# Minibinder substitutions against a bacterial F420-dependent NADP oxidoreductase

The target was a bacterial coenzyme F420-dependent NADP oxidoreductase, possibly a single domain of it.

Target sequence: MFKSFNAQGAENLARPGYGDVRATNFFCGDDEAGKSVVKQLVEDVGFDAVDAGPLKNARLLEPMMLLWIACAKSCRTRDIAFRLLRR

Starting binder: MSELAKKILEIFRDLANNPKKATDEKSLEEYKKELRELLKDENLSSEKKFIIEFALQFLDVVEEIAKNGLLNEEQFAFFDRFYKAFERVFERI

All structures and binding effects here were computed rather than measured, so they are at best plausible estimates.

## Round 1: Position 92

Binder helix 5 was changed from R to Q at position 92, where arginine had rested against target Q40. The modelled interface deteriorated, and the starting design was retained. Glutamine only grazed Q40, probably because of its shorter reach, and binder F78 lost contact with target L13.

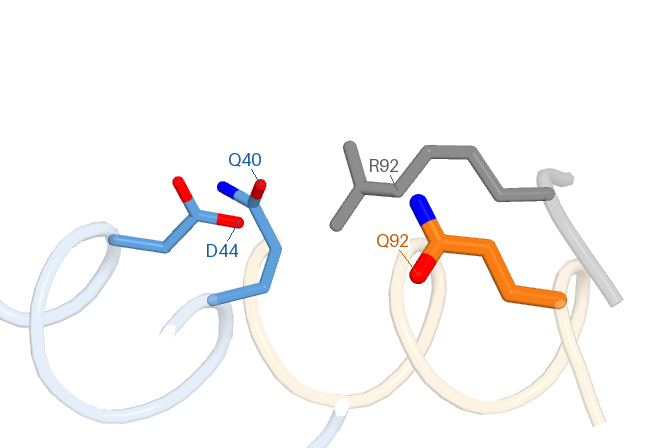
R (gray) to Q (orange) at position 92, with target Q40 and D44 in blue. The close-ups each come from a single predicted structure, whose polar contacts are dashed; some don't hold up in repeat predictions, and the text doesn't count them.

## Round 2: Position 85

The substitution A to W at position 85 replaced a helix 5 alanine lying against target D44. This variant was expected to be a much weaker binder and was dropped. It could not be placed reliably on the target, suggesting that the indole ring had too little room.

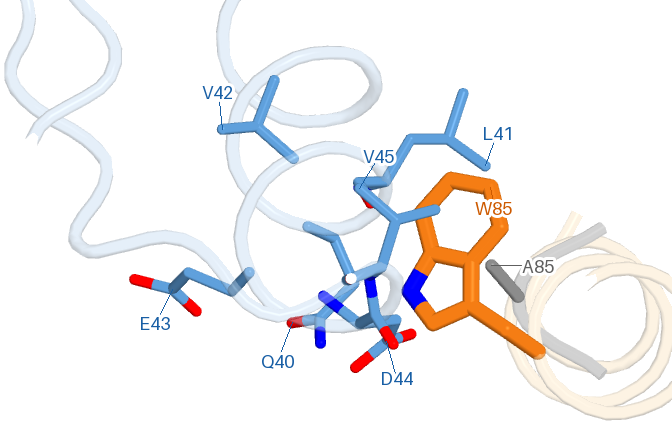
A to W at position 85, overlaid on the earlier pose, with target Q40 through V45.

## Round 3: Position 89

Binder V89, in helix 5, touched target Q40 and L41. With V to W at position 89, the modelled interface deteriorated, so valine stayed. Tryptophan met target V37 and L41, but binder F58 and F82 lost target L13, and binder V61 lost target A10. The bulky ring may have shifted the binder.

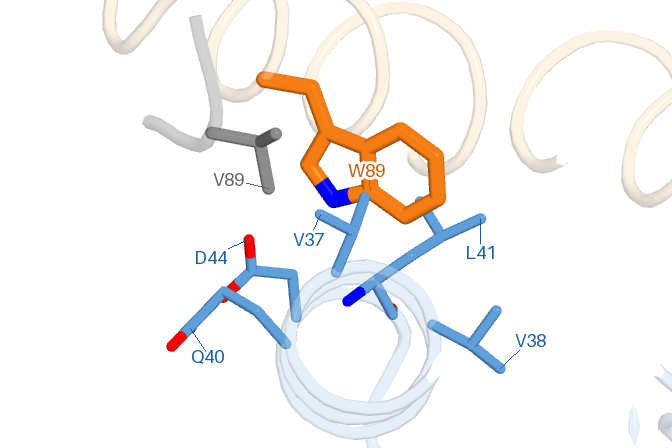
V to W at position 89, with target V37, Q40 and L41.

## Round 4: Position 85

The alanine facing target D44 was changed from A to Y at position 85. The modelled interface deteriorated sharply, and tyrosine was rejected. No dependable binding arrangement emerged. As with tryptophan, an aromatic ring probably crowded the closely spaced helices.

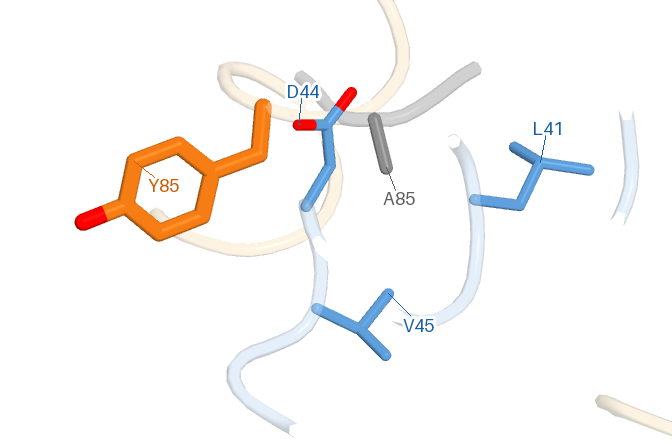
A to Y at position 85, overlaid on the earlier pose, with target L41, D44 and V45.

## Round 5: Position 61

In binder helix 4, V to P at position 61 replaced a valine touching target A10 and L13. The result was expected to be a stronger binder and became the best design so far. Proline kept only the L13 contact, so the contacts did not explain the gain. Proline often bends helices and may have adjusted the fit.

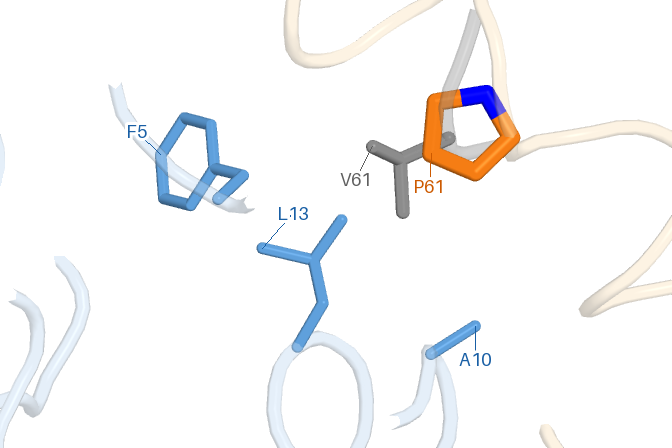
V to P at position 61, with target F5, A10 and L13.

## Round 6: Position 78

Binder F78, in helix 5, covered target L13 and A14. After F to D at position 78, the modelled interface deteriorated greatly, and phenylalanine was kept. The variant's placement was uncertain. A short, charged side chain was presumably a poor partner for this nonpolar patch.

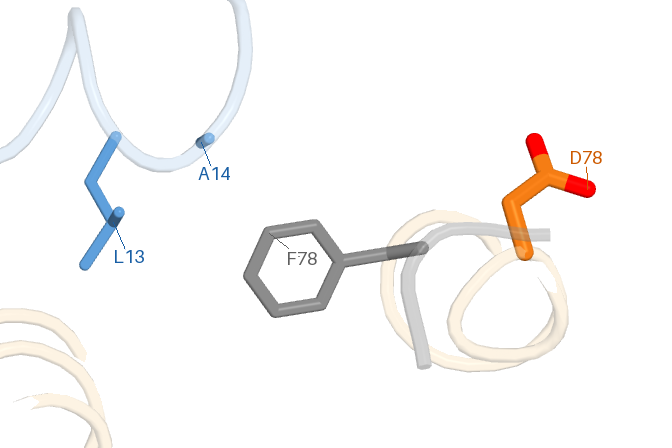
F to D at position 78, overlaid on the earlier pose, with target L13 and A14.

## Round 7: Position 54

The substitution F to V at position 54 removed a helix 4 ring nestled among target F2, F5, L41, V42 and V45. A much weaker binder was predicted, and the variant was discarded. Valine reached only L41, probably leaving the hydrophobic pocket underfilled. Binder S46, E47 and F58 also lost contacts.

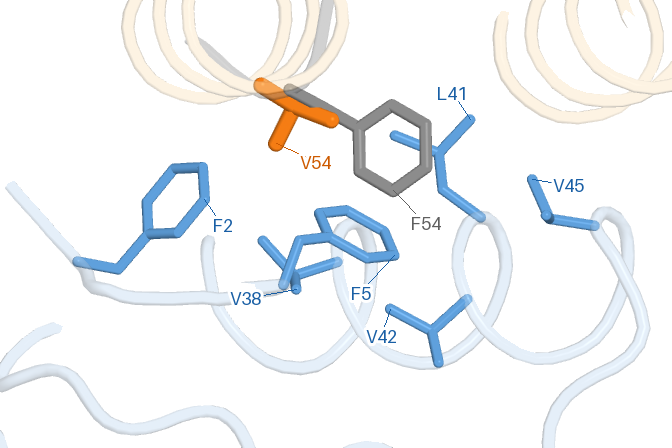
F to V at position 54, with target F2, F5, L41, V42 and V45.

## Round 8: Position 81

Binder R81, in helix 5, hydrogen-bonded to the backbone of target L13 and V45 and leaned against V45. With R to E at position 81, the modelled interface deteriorated severely, so arginine remained. The complex could not be modelled with confidence, plausibly because glutamate cannot donate hydrogen bonds to backbone carbonyls.

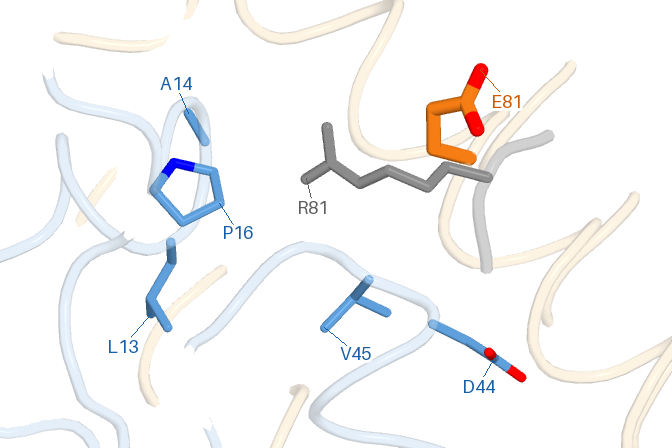
R to E at position 81, with target L13, A14, D44 and V45.

## Round 9: Position 54

The ring contacting target F2, F5, L41, V42 and V45 was changed from F to L at position 54. Expected to be a far weaker binder, this variant was set aside. Leucine missed V42 and V45, while binder V89 and R92 lost contacts with target Q40. Hydrophobicity alone seemed insufficient without the ring's size and shape.

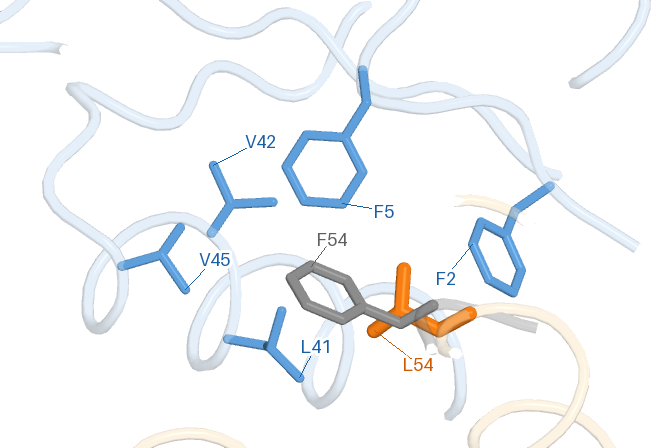
F to L at position 54, with target F2, F5, L41, V42 and V45.

## Round 10: Position 58

In helix 4, F to A at position 58 removed a ring that touched target L13. The modelled interface improved, and A58 joined P61 in the best design so far. Alanine only brushed target F5 and L13, but binder V89 gained target V37, and binder R92 hydrogen-bonded to target S36. Less bulk may have let the helices settle more favorably.

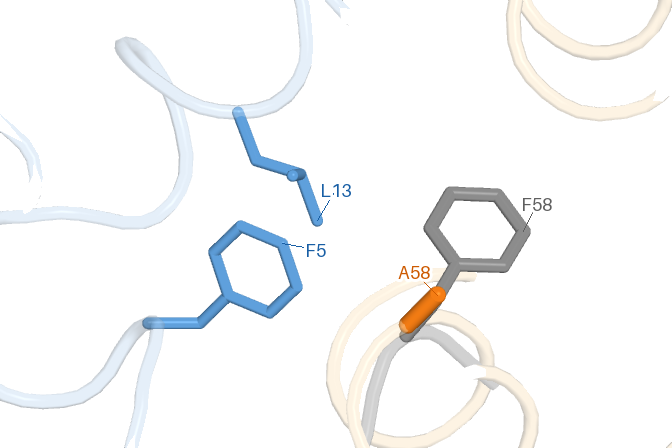
F to A at position 58, with target F5 and L13.

## Round 11: Position 53

Binder E53, in helix 4, lay against target M1 and F2. The substitution E to M at position 53 left the modelled interface about as good as before and was not adopted. Methionine touched the same residues, apparently gaining little from being nonpolar, while binder R88 lost its packing against target D44.

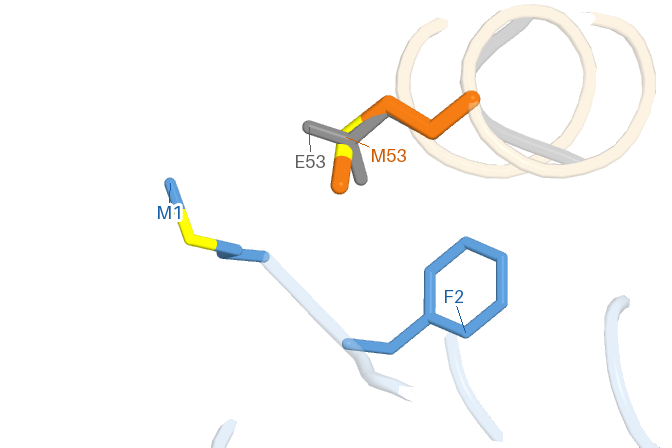
E to M at position 53, with target M1 and F2.

## Round 12: Position 53

The same glutamate, alongside target M1 and F2, was changed from E to Y at position 53. Predicted binding was essentially unchanged, and glutamate stayed. Tyrosine kept those partners and found no others, suggesting that there was no further pocket to fill.

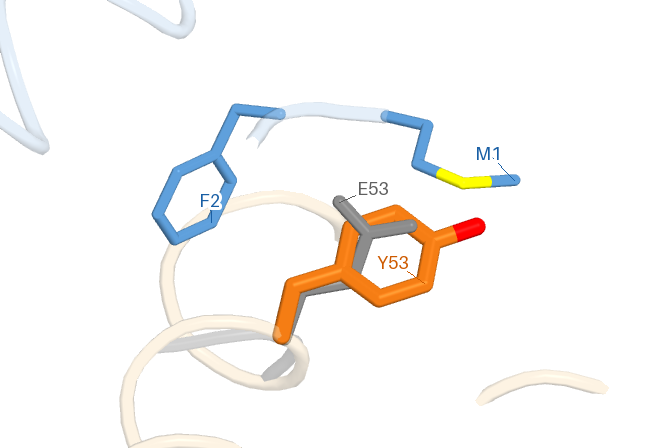
E to Y at position 53, with target M1 and F2.

## Round 13: Position 81

Binder R81 now hydrogen-bonded to the backbone of target L13, A14 and V45. The variant with R to Q at position 81 was expected to be a much weaker binder and was dropped. Glutamine made only glancing contacts, and binder I65 and F82 lost target L13. Although it can donate hydrogen bonds, glutamine probably lacked arginine's reach and charge.

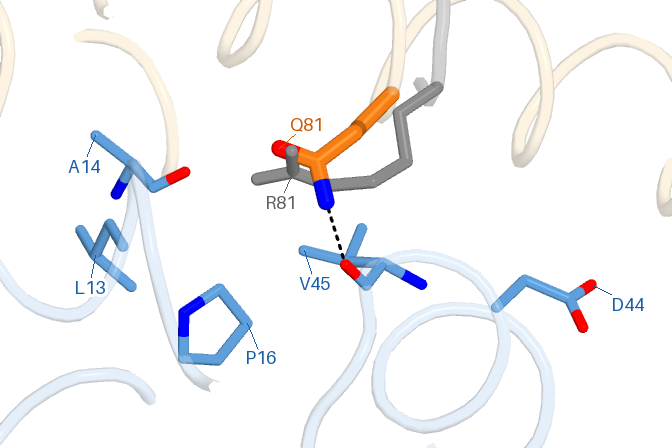
R to Q at position 81, with target L13, A14, P16 and V45.

## Round 14: Position 85

The substitution A to S at position 85 added a hydroxyl to the side chain touching target D44. The modelled interface deteriorated greatly, and alanine was retained. Serine still met D44, but binder V89 lost target V37, and binder R92 lost its hydrogen bond to target S36. Beyond size, polarity or helix propensity may have mattered here.

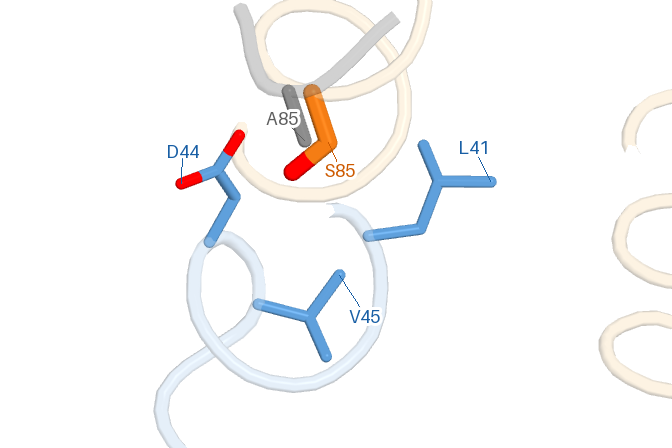
A to S at position 85, with target L41, D44 and V45.

## Round 15: Position 47

In helix 4, E to W at position 47 replaced a glutamate touching target A33 and V37. The variant was expected to be a weaker binder and was not kept. Tryptophan contacted target G34 and V37, while binder F50 traded target M1, D31 and G34 for S4 and L41. The indole probably displaced its neighbor.

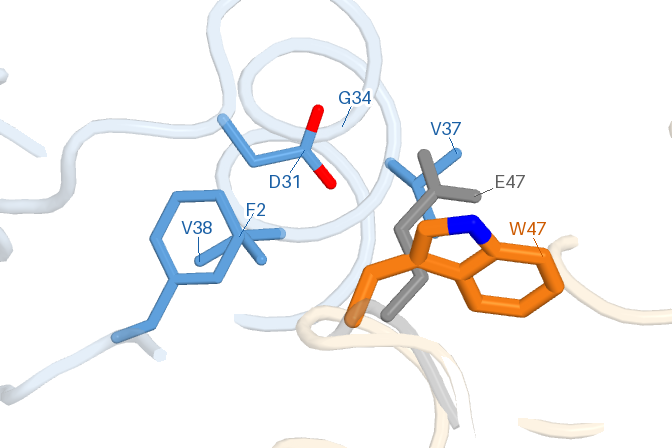
E to W at position 47, with the old binder overlaid on the new pose beside target D31, G34 and V37.

## Round 16: Position 50

Binder F50, in helix 4, sat among target M1, F2, D31, G34, K35 and V38. With F to Y at position 50, the modelled interface improved, and Y50 joined A58 and P61 in the best design so far. Tyrosine preserved that packing and hydrogen-bonded to the backbone of target M1, D30 and D31. Binder E53 also gained a hydrogen bond to the target F2 backbone. The hydroxyl likely secured these loops without disturbing the ring's fit.

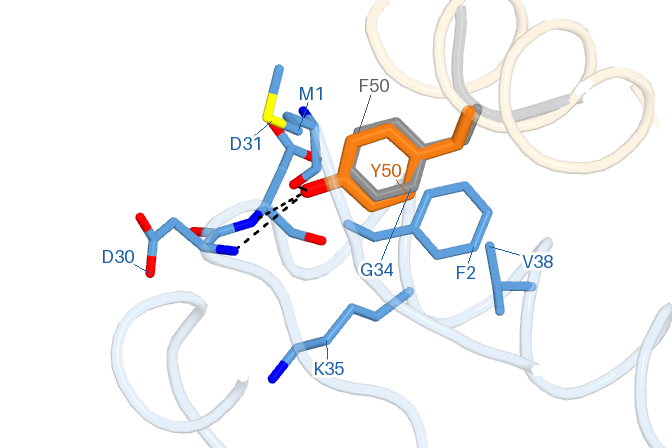
F to Y at position 50, with target M1, F2, D30, D31, G34, K35 and V38.

## Round 17: Position 51

The substitution I to T at position 51 altered a helix 4 residue touching target V37. Expected binding stayed about level, and isoleucine was retained. Threonine scarcely reached target V37 and L41, suggesting that this contact contributed little.

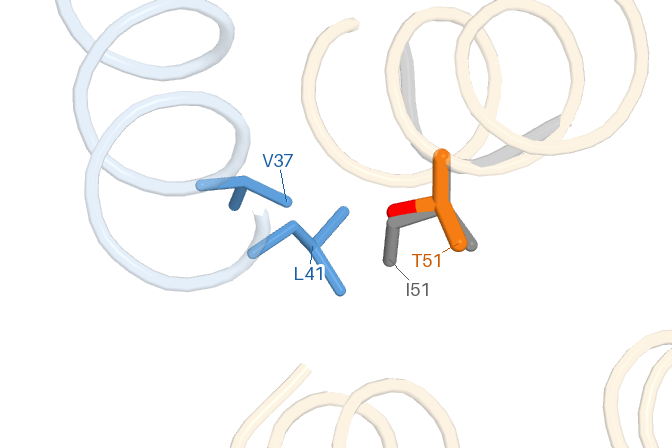
I to T at position 51, with target V37 and L41.

## Round 18: Position 75

Binder Q75, in helix 5, had no consistent target contact. After Q to D at position 75, the modelled interface deteriorated, so glutamine stayed. Aspartate formed a salt bridge with target R15, but binder R92 lost its hydrogen bond to target S36. The new pairing may have pulled the binder out of position.

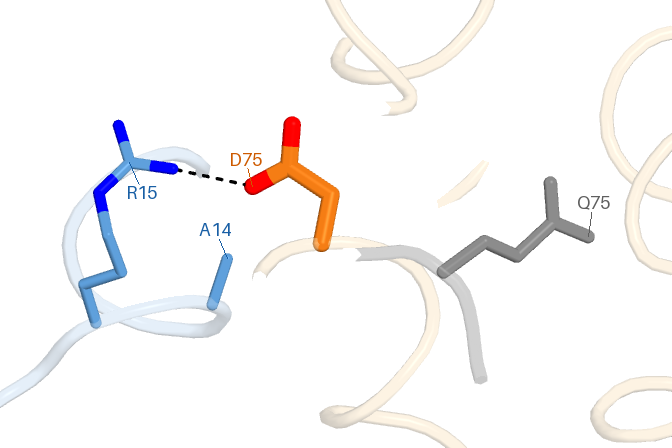
Q to D at position 75, with the old binder overlaid on the new pose beside target A14 and R15.

## Round 19: Position 53

With binder Y50 present, E to M at position 53 replaced a glutamate that touched target M1 and F2 and hydrogen-bonded to the F2 backbone. A weaker binder was predicted, and glutamate was kept. Methionine preserved the packing without the hydrogen bond, and binder S46 lost packing against target D31. Both interactions had arrived with Y50, which may explain why this substitution had been neutral earlier.

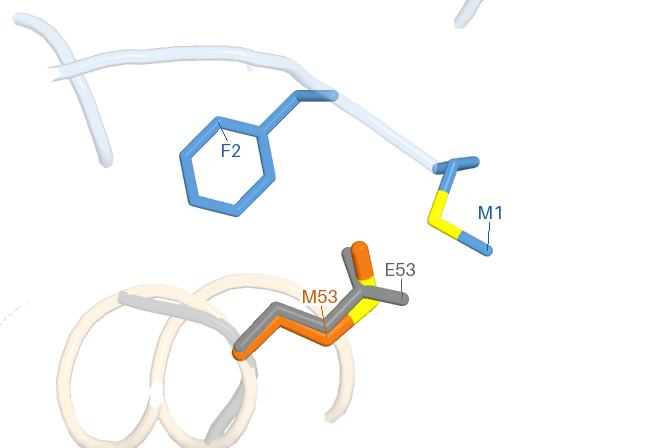
E to M at position 53, with target M1 and F2.

## The best design and what the predictions favored

Best design overall: MSELAKKILEIFRDLANNPKKATDEKSLEEYKKELRELLKDENLSSEKKYIIEFALQALDPVEEIAKNGLLNEEQFAFFDRFYKAFERVFERI

It carried F to Y at position 50, F to A at position 58 and V to P at position 61. It was expected to be a much stronger binder than the starting design, and its interface was modelled with confidence.

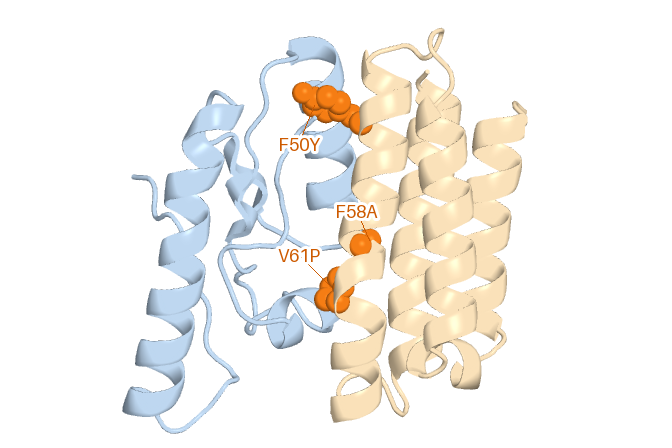
The final complex, with the target pale blue, the binder pale orange and the substituted Y50, A58 and P61 as orange spheres.

On binder helix 4, the predictions favored phenylalanine at 54 to fill the hydrophobic pocket and tyrosine at 50 to combine packing with backbone hydrogen bonds. Glutamate was preferred at 53 once Y50 was present. Alanine at 58 and proline at 61 helped, perhaps indirectly.

On helix 5, they favored phenylalanine at 78 over target L13 and A14, arginine at 81 and 92 for long-reaching hydrogen bonds, and alanine at 85 against target D44.

They disfavored smaller side chains at binder positions 54, 81 and 92, aspartate at 75 or 78, tryptophan at 47 or 89, and either bulk or a hydroxyl at 85.